Researcher: The target is the terminase small subunit from Turicibacter sanguinis, possibly just one domain of it.

Target sequence: MREEWLLMEKIAELMFKGEEIPRDKRADFYLIQECLKILELVEECGGFRLNDRQTIFCLLYPYMNFNALKSYIVAYQTTYKNANRNAYKVLQSLKVKVVMQEITKFVFHCRVNGWEKTKEIYDLG

Starting minibinder: MSLIEKIEKIAKEAIEKLGRKKYLLVLLIVIIIIIESFDEKEALKLTSTVFDFFEKYVKEKEKKQ

The two are predicted to dock like this:
């Protein structure tokens, strides 16, 4: 618990300096950072903007092992019962579907081919 | 400083210093650490508090503009 709080503070300091999260500090946080870059590219190409809750939902999705229900509960701060009835409505958004599809493709490409090949193909540096 | 006070300070600084996408990344990282650190019931309460802090400071920033 104390070590995790120190990590949180160090990551915040990096971001306040305009620096990126390094892969070797926390691989899952690095993945979310790169997924955000994918989300931004899809928004730019598609000419649309996701709201804050949709953005959080899409970025939690790979962290939650592609469990939409768990991702919805956290992103929308709701109960399991409410999420079970209503999460499908978020998934019906074409904007959310496209972003989720592209993030999923990116993450699985990383898992199969590794970071260097994937970032080169997606031109992420 | 308590955990809650540290989280509020991080939320305020993130909203004030970062663009929208970057402070959402900070929010996500805080949420993930909470999910990993606490049981499900307590984590849900704390994440709700984190969202409330971010919303508070977003609204304050918008009013100053």
């Amino acid at each position: 618990m104390r070590e995790e709080w120190l990590l949180m503070e160090k990551i915040a300091e990096l971001m306040f300096k305009g620096e990126e999260i390094p892969r070797d500090k926390r691989a899952d946080f690095y993945l979310i950072q790169e997924c955000l870059k994918i989300l931004e590219l899809v928004e730019e190409c598609g000419g649309f903007r996701l709201n804050d809750r949709q953005t959080i939902f899409c970025l939690l999705y790979p962290y939650m092992n592609f469990n939409a229900l768990k991702s919805y509960i956290v992103a929308y701060q709701t109960t399991y019962k409410n999420a079970n009835r209503n999460a499908y409505k978020v998934l019906q958004s074409l904007k959310v579907k496209v972003v989720m599809q592209e993030i999923t493709k990116f993450v699985f490409h990383c898992r199969v081919n590794g970071w260097e090949k994937t970032k080169e193909i997606y031109d992420l540096g | 400083m308590s955990l809650i006070e540290k989280i509020e300070k991080i939320a305020k600084e993130a909203i004030e210093k970062l663009g929208r996408k970057k402070y959402l990344l900070v929010l996500l990282i805080v949420i993930i650490i909470i999910i990993e650190s606490f049981d499900e019931k307590e984590a849900l309460k704390l994440t709700s508090t984190v969202f409330d802090f971010f919303e508070k400071y977003v609204k304050e920033k918008e009013k100053k503009q």

Modeller: All structures here, and all gains, losses and neutral effects, are computed rather than measured.

Researcher: What happens in the first trial, with the binder changed from L to I at position 3, E to V at 13 and K to Q at 21?

Modeller: It is a predicted loss. In the binder's first helix, position 3 moves from target W5 to M15, and position 13 leaves target F16. In its second helix, Q21 hydrogen-bonds to target E40 but, being neutral, gives up the salt bridge to E43. The starting design remains the running best.

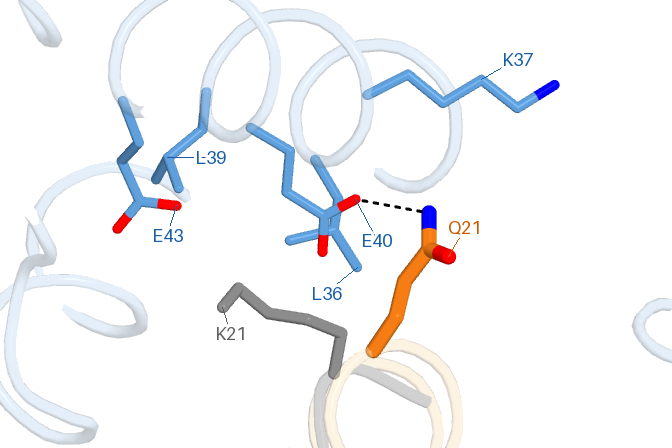
K to Q at position 21 near target L36, E40 and E43, with the old side chain gray, the new one orange and target residues blue. In every panel, a dashed line is a polar contact in that particular model; the text follows the consensus of the predictions, so the two can differ.

Researcher: What about V to A at 30, I to A at 32 and T to S at 47?

Modeller: A large predicted loss, with no reliable placement of the binder. Originally its V30 rests on target M8, its I32 on F29 and Y63, and its third-helix T47 hydrogen-bonds to Q77. Two alanines plausibly leave too little hydrophobic surface.

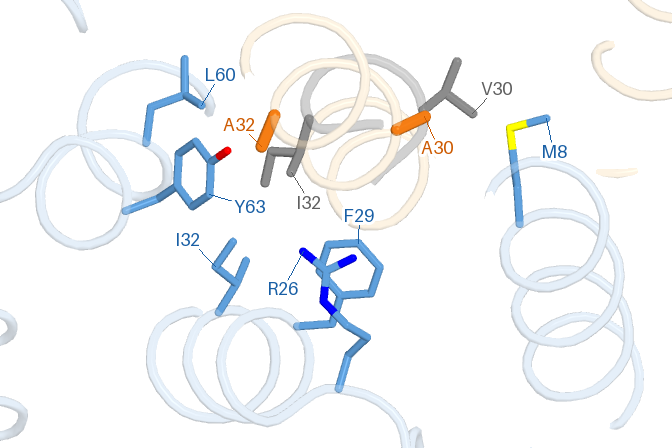
I to A at 32 and V to A at 30, overlaid on the earlier pose, with target M8, F29 and Y63.

Researcher: And L to P at 3, E to Q at 36 and L to Q at 44?

Modeller: This is expected to be a much weaker binder. The pose shifts, and none of the new residues holds a steady contact. Binder L3's contact with target W5 goes, as do binder E36's salt bridge to R26 and hydrogen bond to Y63. Binder L44 was only peripheral.

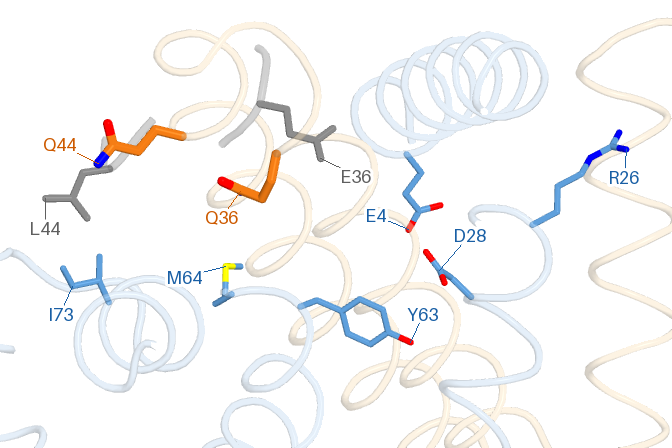
E to Q at 36 and L to Q at 44, with target R26, Y63 and I73.

Researcher: Next comes K to R at 6, L to F at 25 and V to A at 30.

Modeller: That gives a predicted loss. Binder L25, in the second helix, fits among target M15, I32, Q33 and L36, whereas the rigid ring keeps only I32 and Q33. Binder A30 trades target M8 for I11, and binder R6 only grazes target E9, lysine's salt-bridge partner.

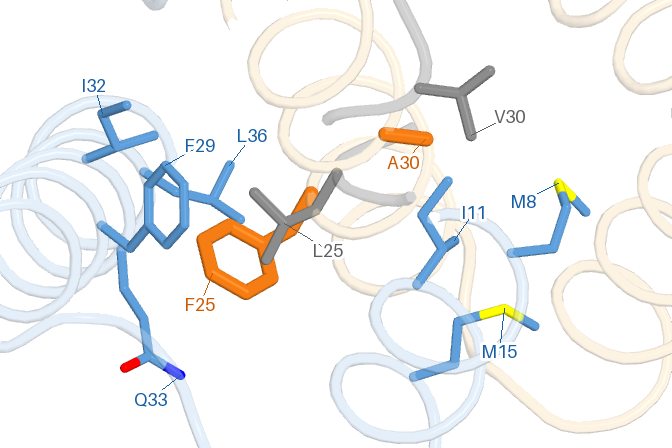
L to F at 25 and V to A at 30, with target M8, M15, I32 and L36.

Researcher: How about K to V at 22, I to V at 32 and I to N at 33?

Modeller: The predicted loss is large. The binder repositions: its V22 meets target E4, its V32 keeps Y63 but loses F29, and its N33 sits on M15 instead of E4, M8 and F29. A polar amide may be a poor match for that largely hydrophobic patch.

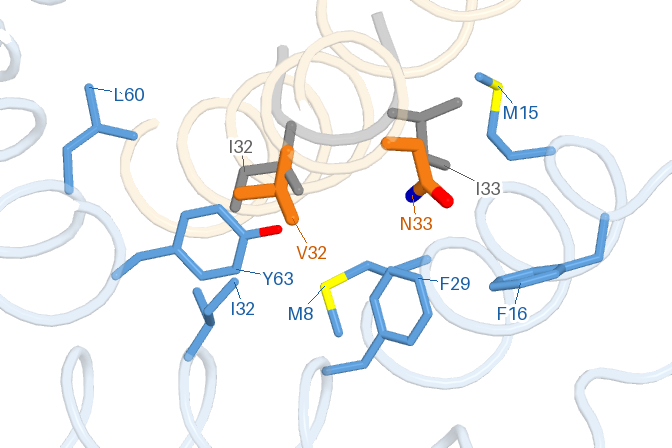
I to N at 33 and I to V at 32, with target M8, M15, F29 and Y63.

Researcher: What do K to E at 17 and L to E at 24 do?

Modeller: They make what is expected to be a far weaker binder. Binder L24 lies against target D52, T55 and I56. Glutamate there puts a negative charge beside D52, and repulsion may explain the altered pose. Binder E17 finds a salt bridge to target K10, but first-helix contacts with W5, E9 and F16 disappear.

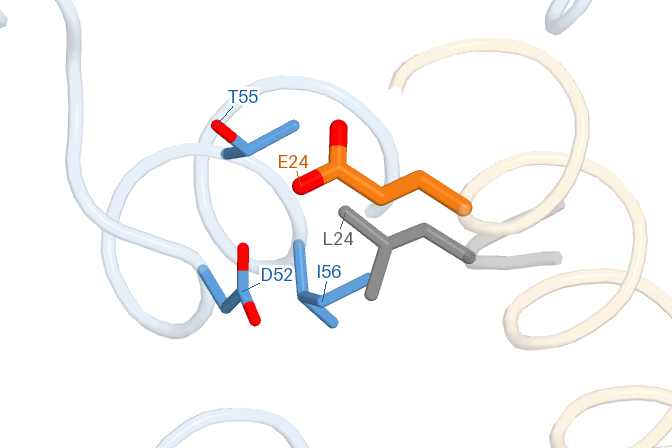
L to E at 24, with target D52, T55 and I56.

Researcher: Take K to R at 21, I to P at 33 and F to T at 51.

Modeller: Together they bring a large predicted loss. Binder R21 pairs with target E40 and E43, but the pose changes and binder P33 lands on target M15. In the third helix, F51 covers target R53, A75 and Q77, while the small threonine reaches only Q77.

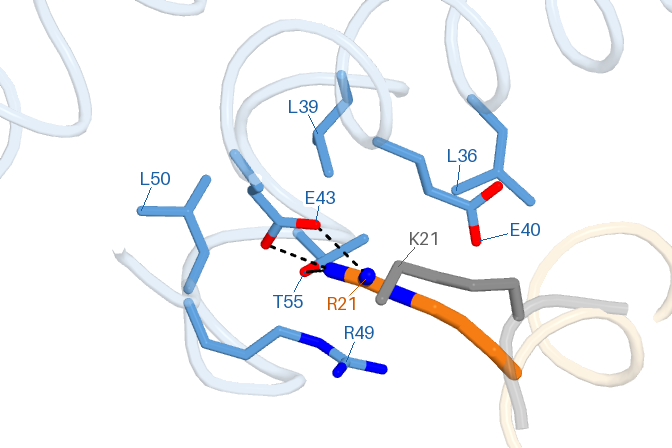
K to R at 21, with target L36, E40, E43 and R49.

Researcher: And L to S at 25, I to M at 32 and F to W at 51?

Modeller: A much weaker binder is expected. Binder S25 surrenders leucine's packing and just brushes target L36, and binder M32 loses target F29. Binder W51 lies against target R53, I56 and Q77 and hydrogen-bonds to the V74 backbone, so the damage may lie in the second helix.

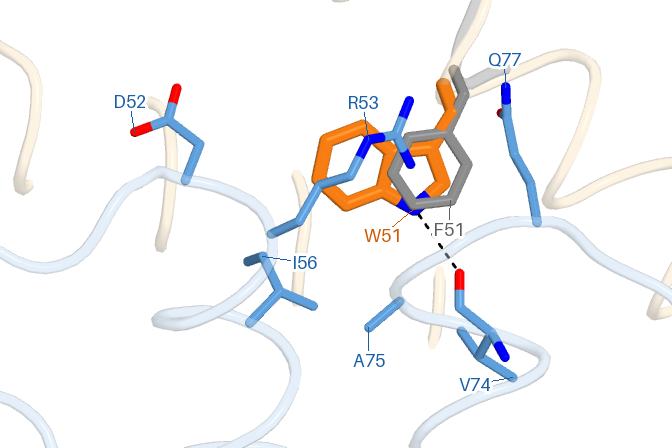
F to W at 51, with target R53, I56, V74 and Q77.

Researcher: What about I to V at 32 with F to N at 51?

Modeller: The pair is a large predicted loss. Binder V32 still meets target F29 and Y63. Binder N51 hydrogen-bonds to target R53 but leaves A75, and binder T47 loses its bond to Q77. A small polar group probably cannot replace the ring's broad surface.

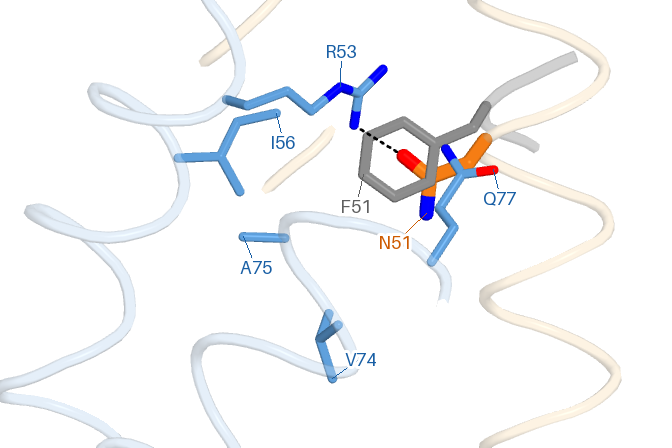
F to N at 51, with target R53, A75 and Q77.

Researcher: Then L to H at 18 and I to F at 29?

Modeller: Predicted binding is far weaker. Binder H18, in the loop after the first helix, stays on target F16. Binder F29 keeps target I11, I21 and F29 and adds I32 and Q33, while binder L25 loses target I32. Crowding is possible, but the contacts don't explain so large a drop.

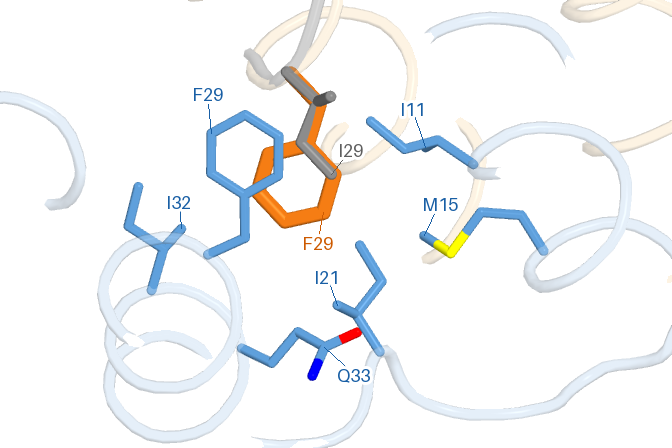
I to F at 29, with target I11, I21, F29 and I32.

Researcher: How do E to V at 13 and I to W at 33 fare?

Modeller: They come out as a predicted loss. Binder W33 leaves target E4, M8 and F29 for M15, F16 and K25, and binder V13 leaves target F16. The whole binder moves, perhaps because tryptophan is too bulky for the original site.

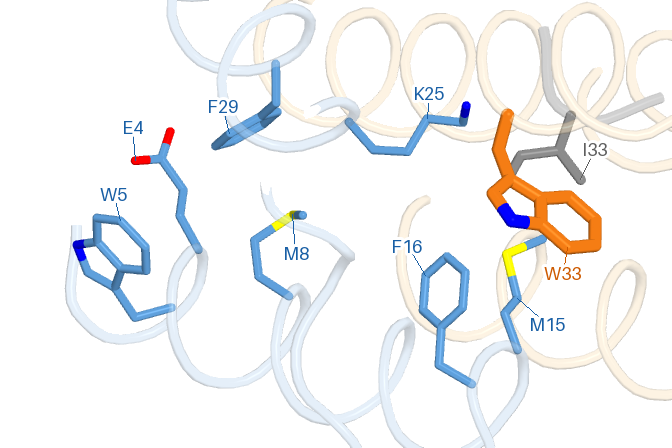
I to W at 33, with target M8, M15, F16 and F29.

Researcher: And I to L at 33 with S to Q at 48?

Modeller: This is expected to be a weaker binder. Its L33 keeps target M8 and F29 and swaps E4 for L7, while its Q48 gains a backbone hydrogen bond with target Q77. Binder A14 slips off target F16, but these small changes offer no clear cause.

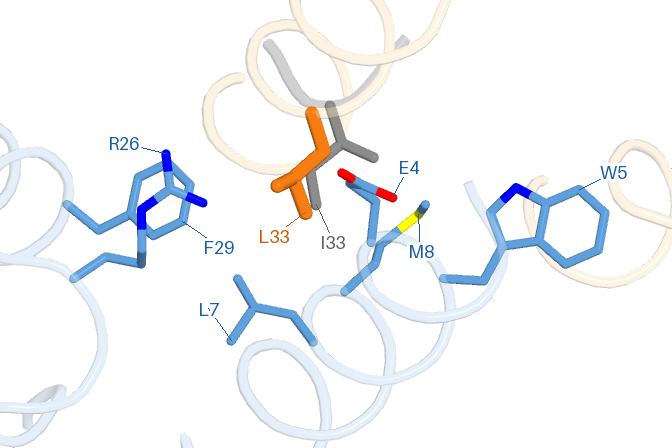
I to L at 33, with target E4, L7, M8 and F29.

Researcher: What follows from I to P at 31, I to Y at 32 and E to Q at 36?

Modeller: A large predicted loss, and no trustworthy pose. Proline could distort the second helix near target V74, tyrosine could crowd target F29 and Y63, and glutamine cannot form a salt bridge with target R26. Their effects can't be separated.

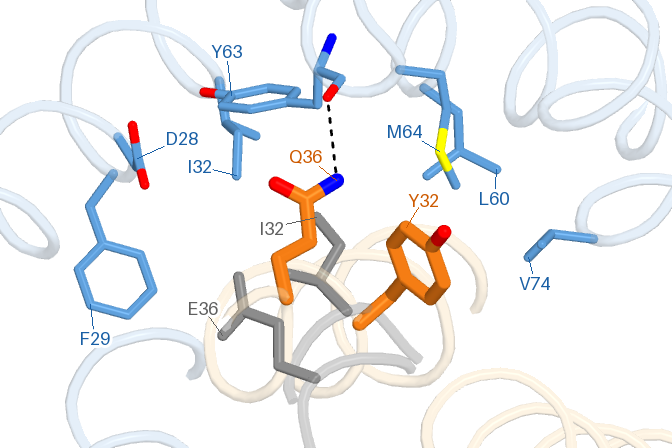
I to Y at 32 and E to Q at 36, with target D28, F29 and Y63.

Researcher: What about K to I at 21 and I to V at 32?

Modeller: The result is a predicted loss. Binder V32 retains target F29 and Y63. Binder I21 touches target L36 and E40 as lysine does, but has no charge for E43. As with glutamine earlier, losing that salt bridge may contribute.

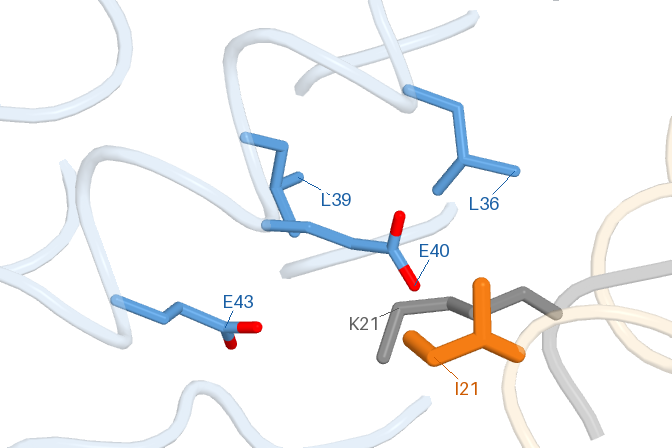
K to I at 21, with target L36, E40 and E43.

Researcher: And Y to R at 23 with F to Y at 38?

Modeller: That is a predicted gain, and both substitutions enter the running best. Binder Y23 only skims target D52, and arginine has no lasting contact. Binder position 38, in a loop, grazes target W5 either way. Target I56 now meets binder F51 instead of L27 and L28, but the contacts don't account for the gain.

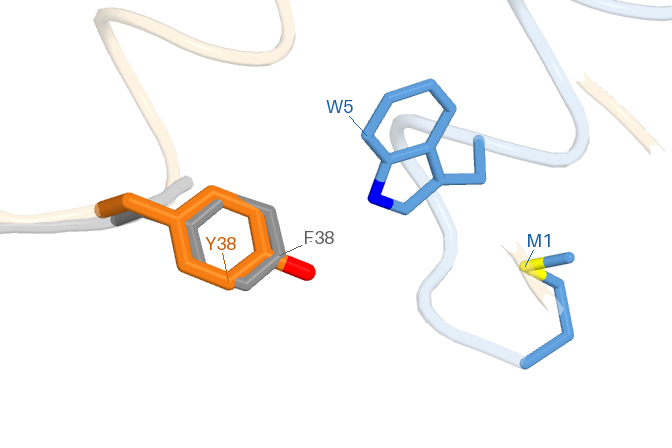
F to Y at 38, with target M1 and W5.

Researcher: On that background, what do K to R at 6, I to P at 33 and F to Y at 51 do?

Modeller: The variant is expected to be a stronger binder, and all three join the running best. Binder Y51 keeps target R53, I56 and Q77 and adds a hydrogen bond to the V74 backbone, which phenylalanine's ring cannot make. Binder R6 preserves the salt bridge to target E9, and binder P33 stays on target W5, M8 and F29 while leaving E4. Tyrosine may be the reason, but it isn't isolated. R6 and P33 both appeared in earlier losses, so context seems to matter.

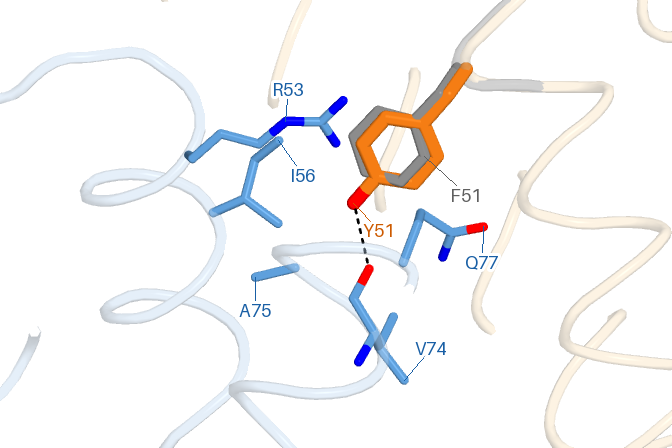
F to Y at 51, with target R53, I56, V74 and Q77.

Researcher: How about E to K at 13, L to I at 44 and T to Q at 49?

Modeller: Predicted binding is essentially unchanged, so the running best stands. Binder K13 turns a like-charge pairing with target E13 into a salt bridge and keeps F16. Binder position 44 moves from target Q77 to I73, and position 49 stays uninvolved. The new bridge may add little or be offset.

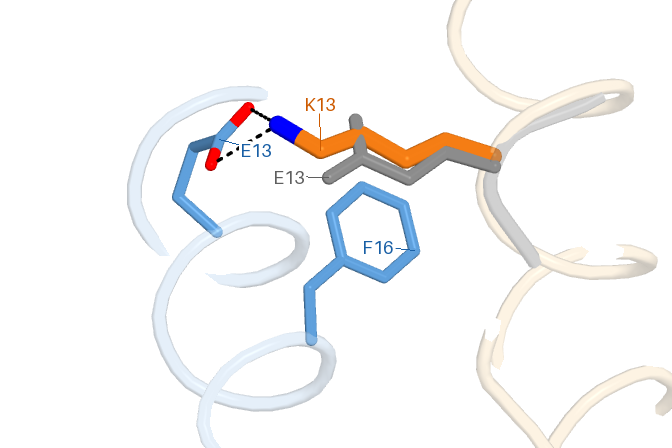
E to K at 13, with target E13 and F16.

Researcher: And E to L at 13, A to K at 14 and I to W at 29?

Modeller: A large predicted loss. Binder positions 13 and 14 both leave target F16, and binder R6 loses its bridge to E9. Binder W29 keeps target A12 and F29 but exchanges I11 for M8. As with phenylalanine, a ring here may be too large.

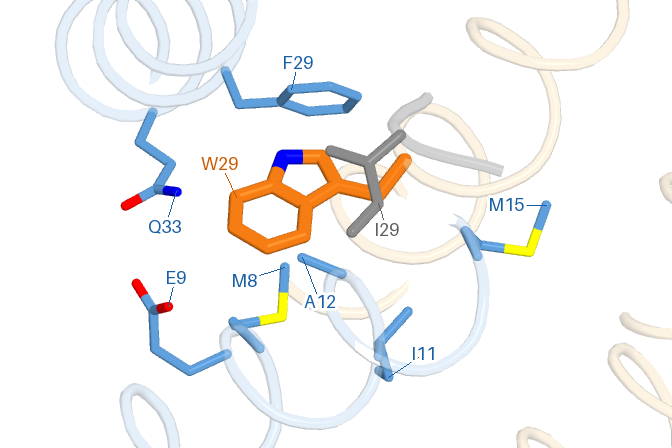
I to W at 29, with target M8, I11, A12 and F29.

Researcher: What about L to I at 24, L to K at 27 and E to R at 36?

Modeller: A weaker binder is expected. Binder I24 loses target I56, which position 27 only skims before and after. Binder R36 rests on target Y63 but forfeits the hydrogen bond to it and the salt bridge to R26. Those may matter more than escaping the negative charges of target E4 and D28.

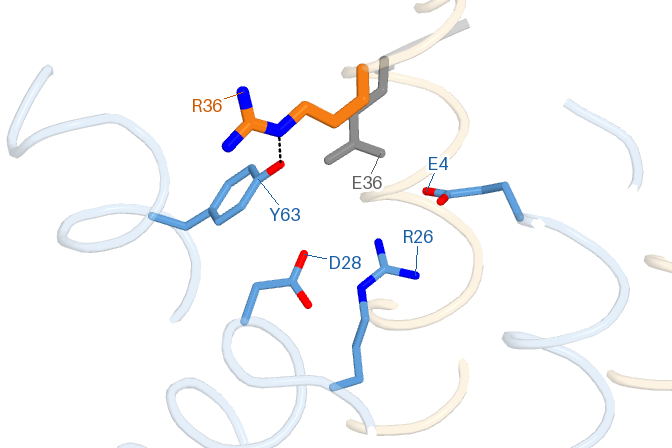
E to R at 36, with target E4, R26, D28 and Y63.

Researcher: Which design is best overall?

Modeller: The one that adds R6, R23, P33, Y38 and Y51 to the start. It is expected to be a much stronger binder, and its interface is predicted with confidence.

Final sequence: MSLIERIEKIAKEAIEKLGRKKRLLVLLIVIIPIIESYDEKEALKLTSTVYDFFEKYVKEKEKKQ

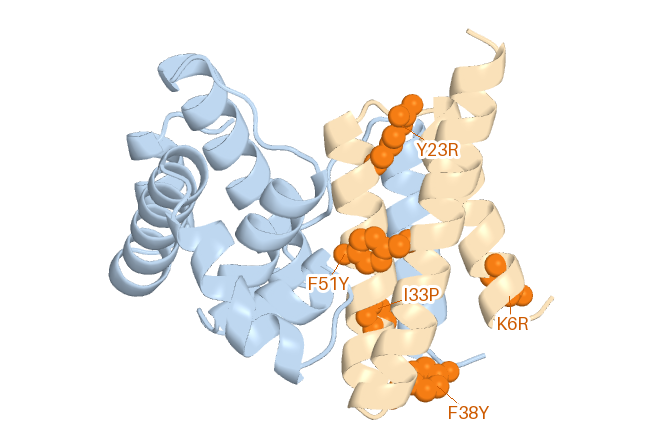
The final complex, with the target pale blue, the binder pale orange and the substituted side chains as orange spheres.

Researcher: So what does this target want from a binder?

Modeller: The predictions favor a second helix with medium-sized aliphatic side chains: L24 on target T55 and I56, L25 on M15 and L36, L28 on L59 and L60, I29 on I11 and F29, V30 on M8, and I32 on F29 and Y63. Binder position 33 accommodates isoleucine or, in the right context, proline.

Around that core, they favor complementary charges: binder R6 with target E9, R20 with D52, K21 with E43 and E36 with R26. Binder A14 and L18 cover target F16, and an aromatic residue at 51, tyrosine in the best design, lies along target R53, I56 and Q77.

They disfavor rings at binder positions 25 and 29, smaller side chains at 25, 30 and 32, an acid at 24, small polar residues at 51, and removing the native charge at 21 or 36. Since every substitution comes in combination, these preferences are inferences.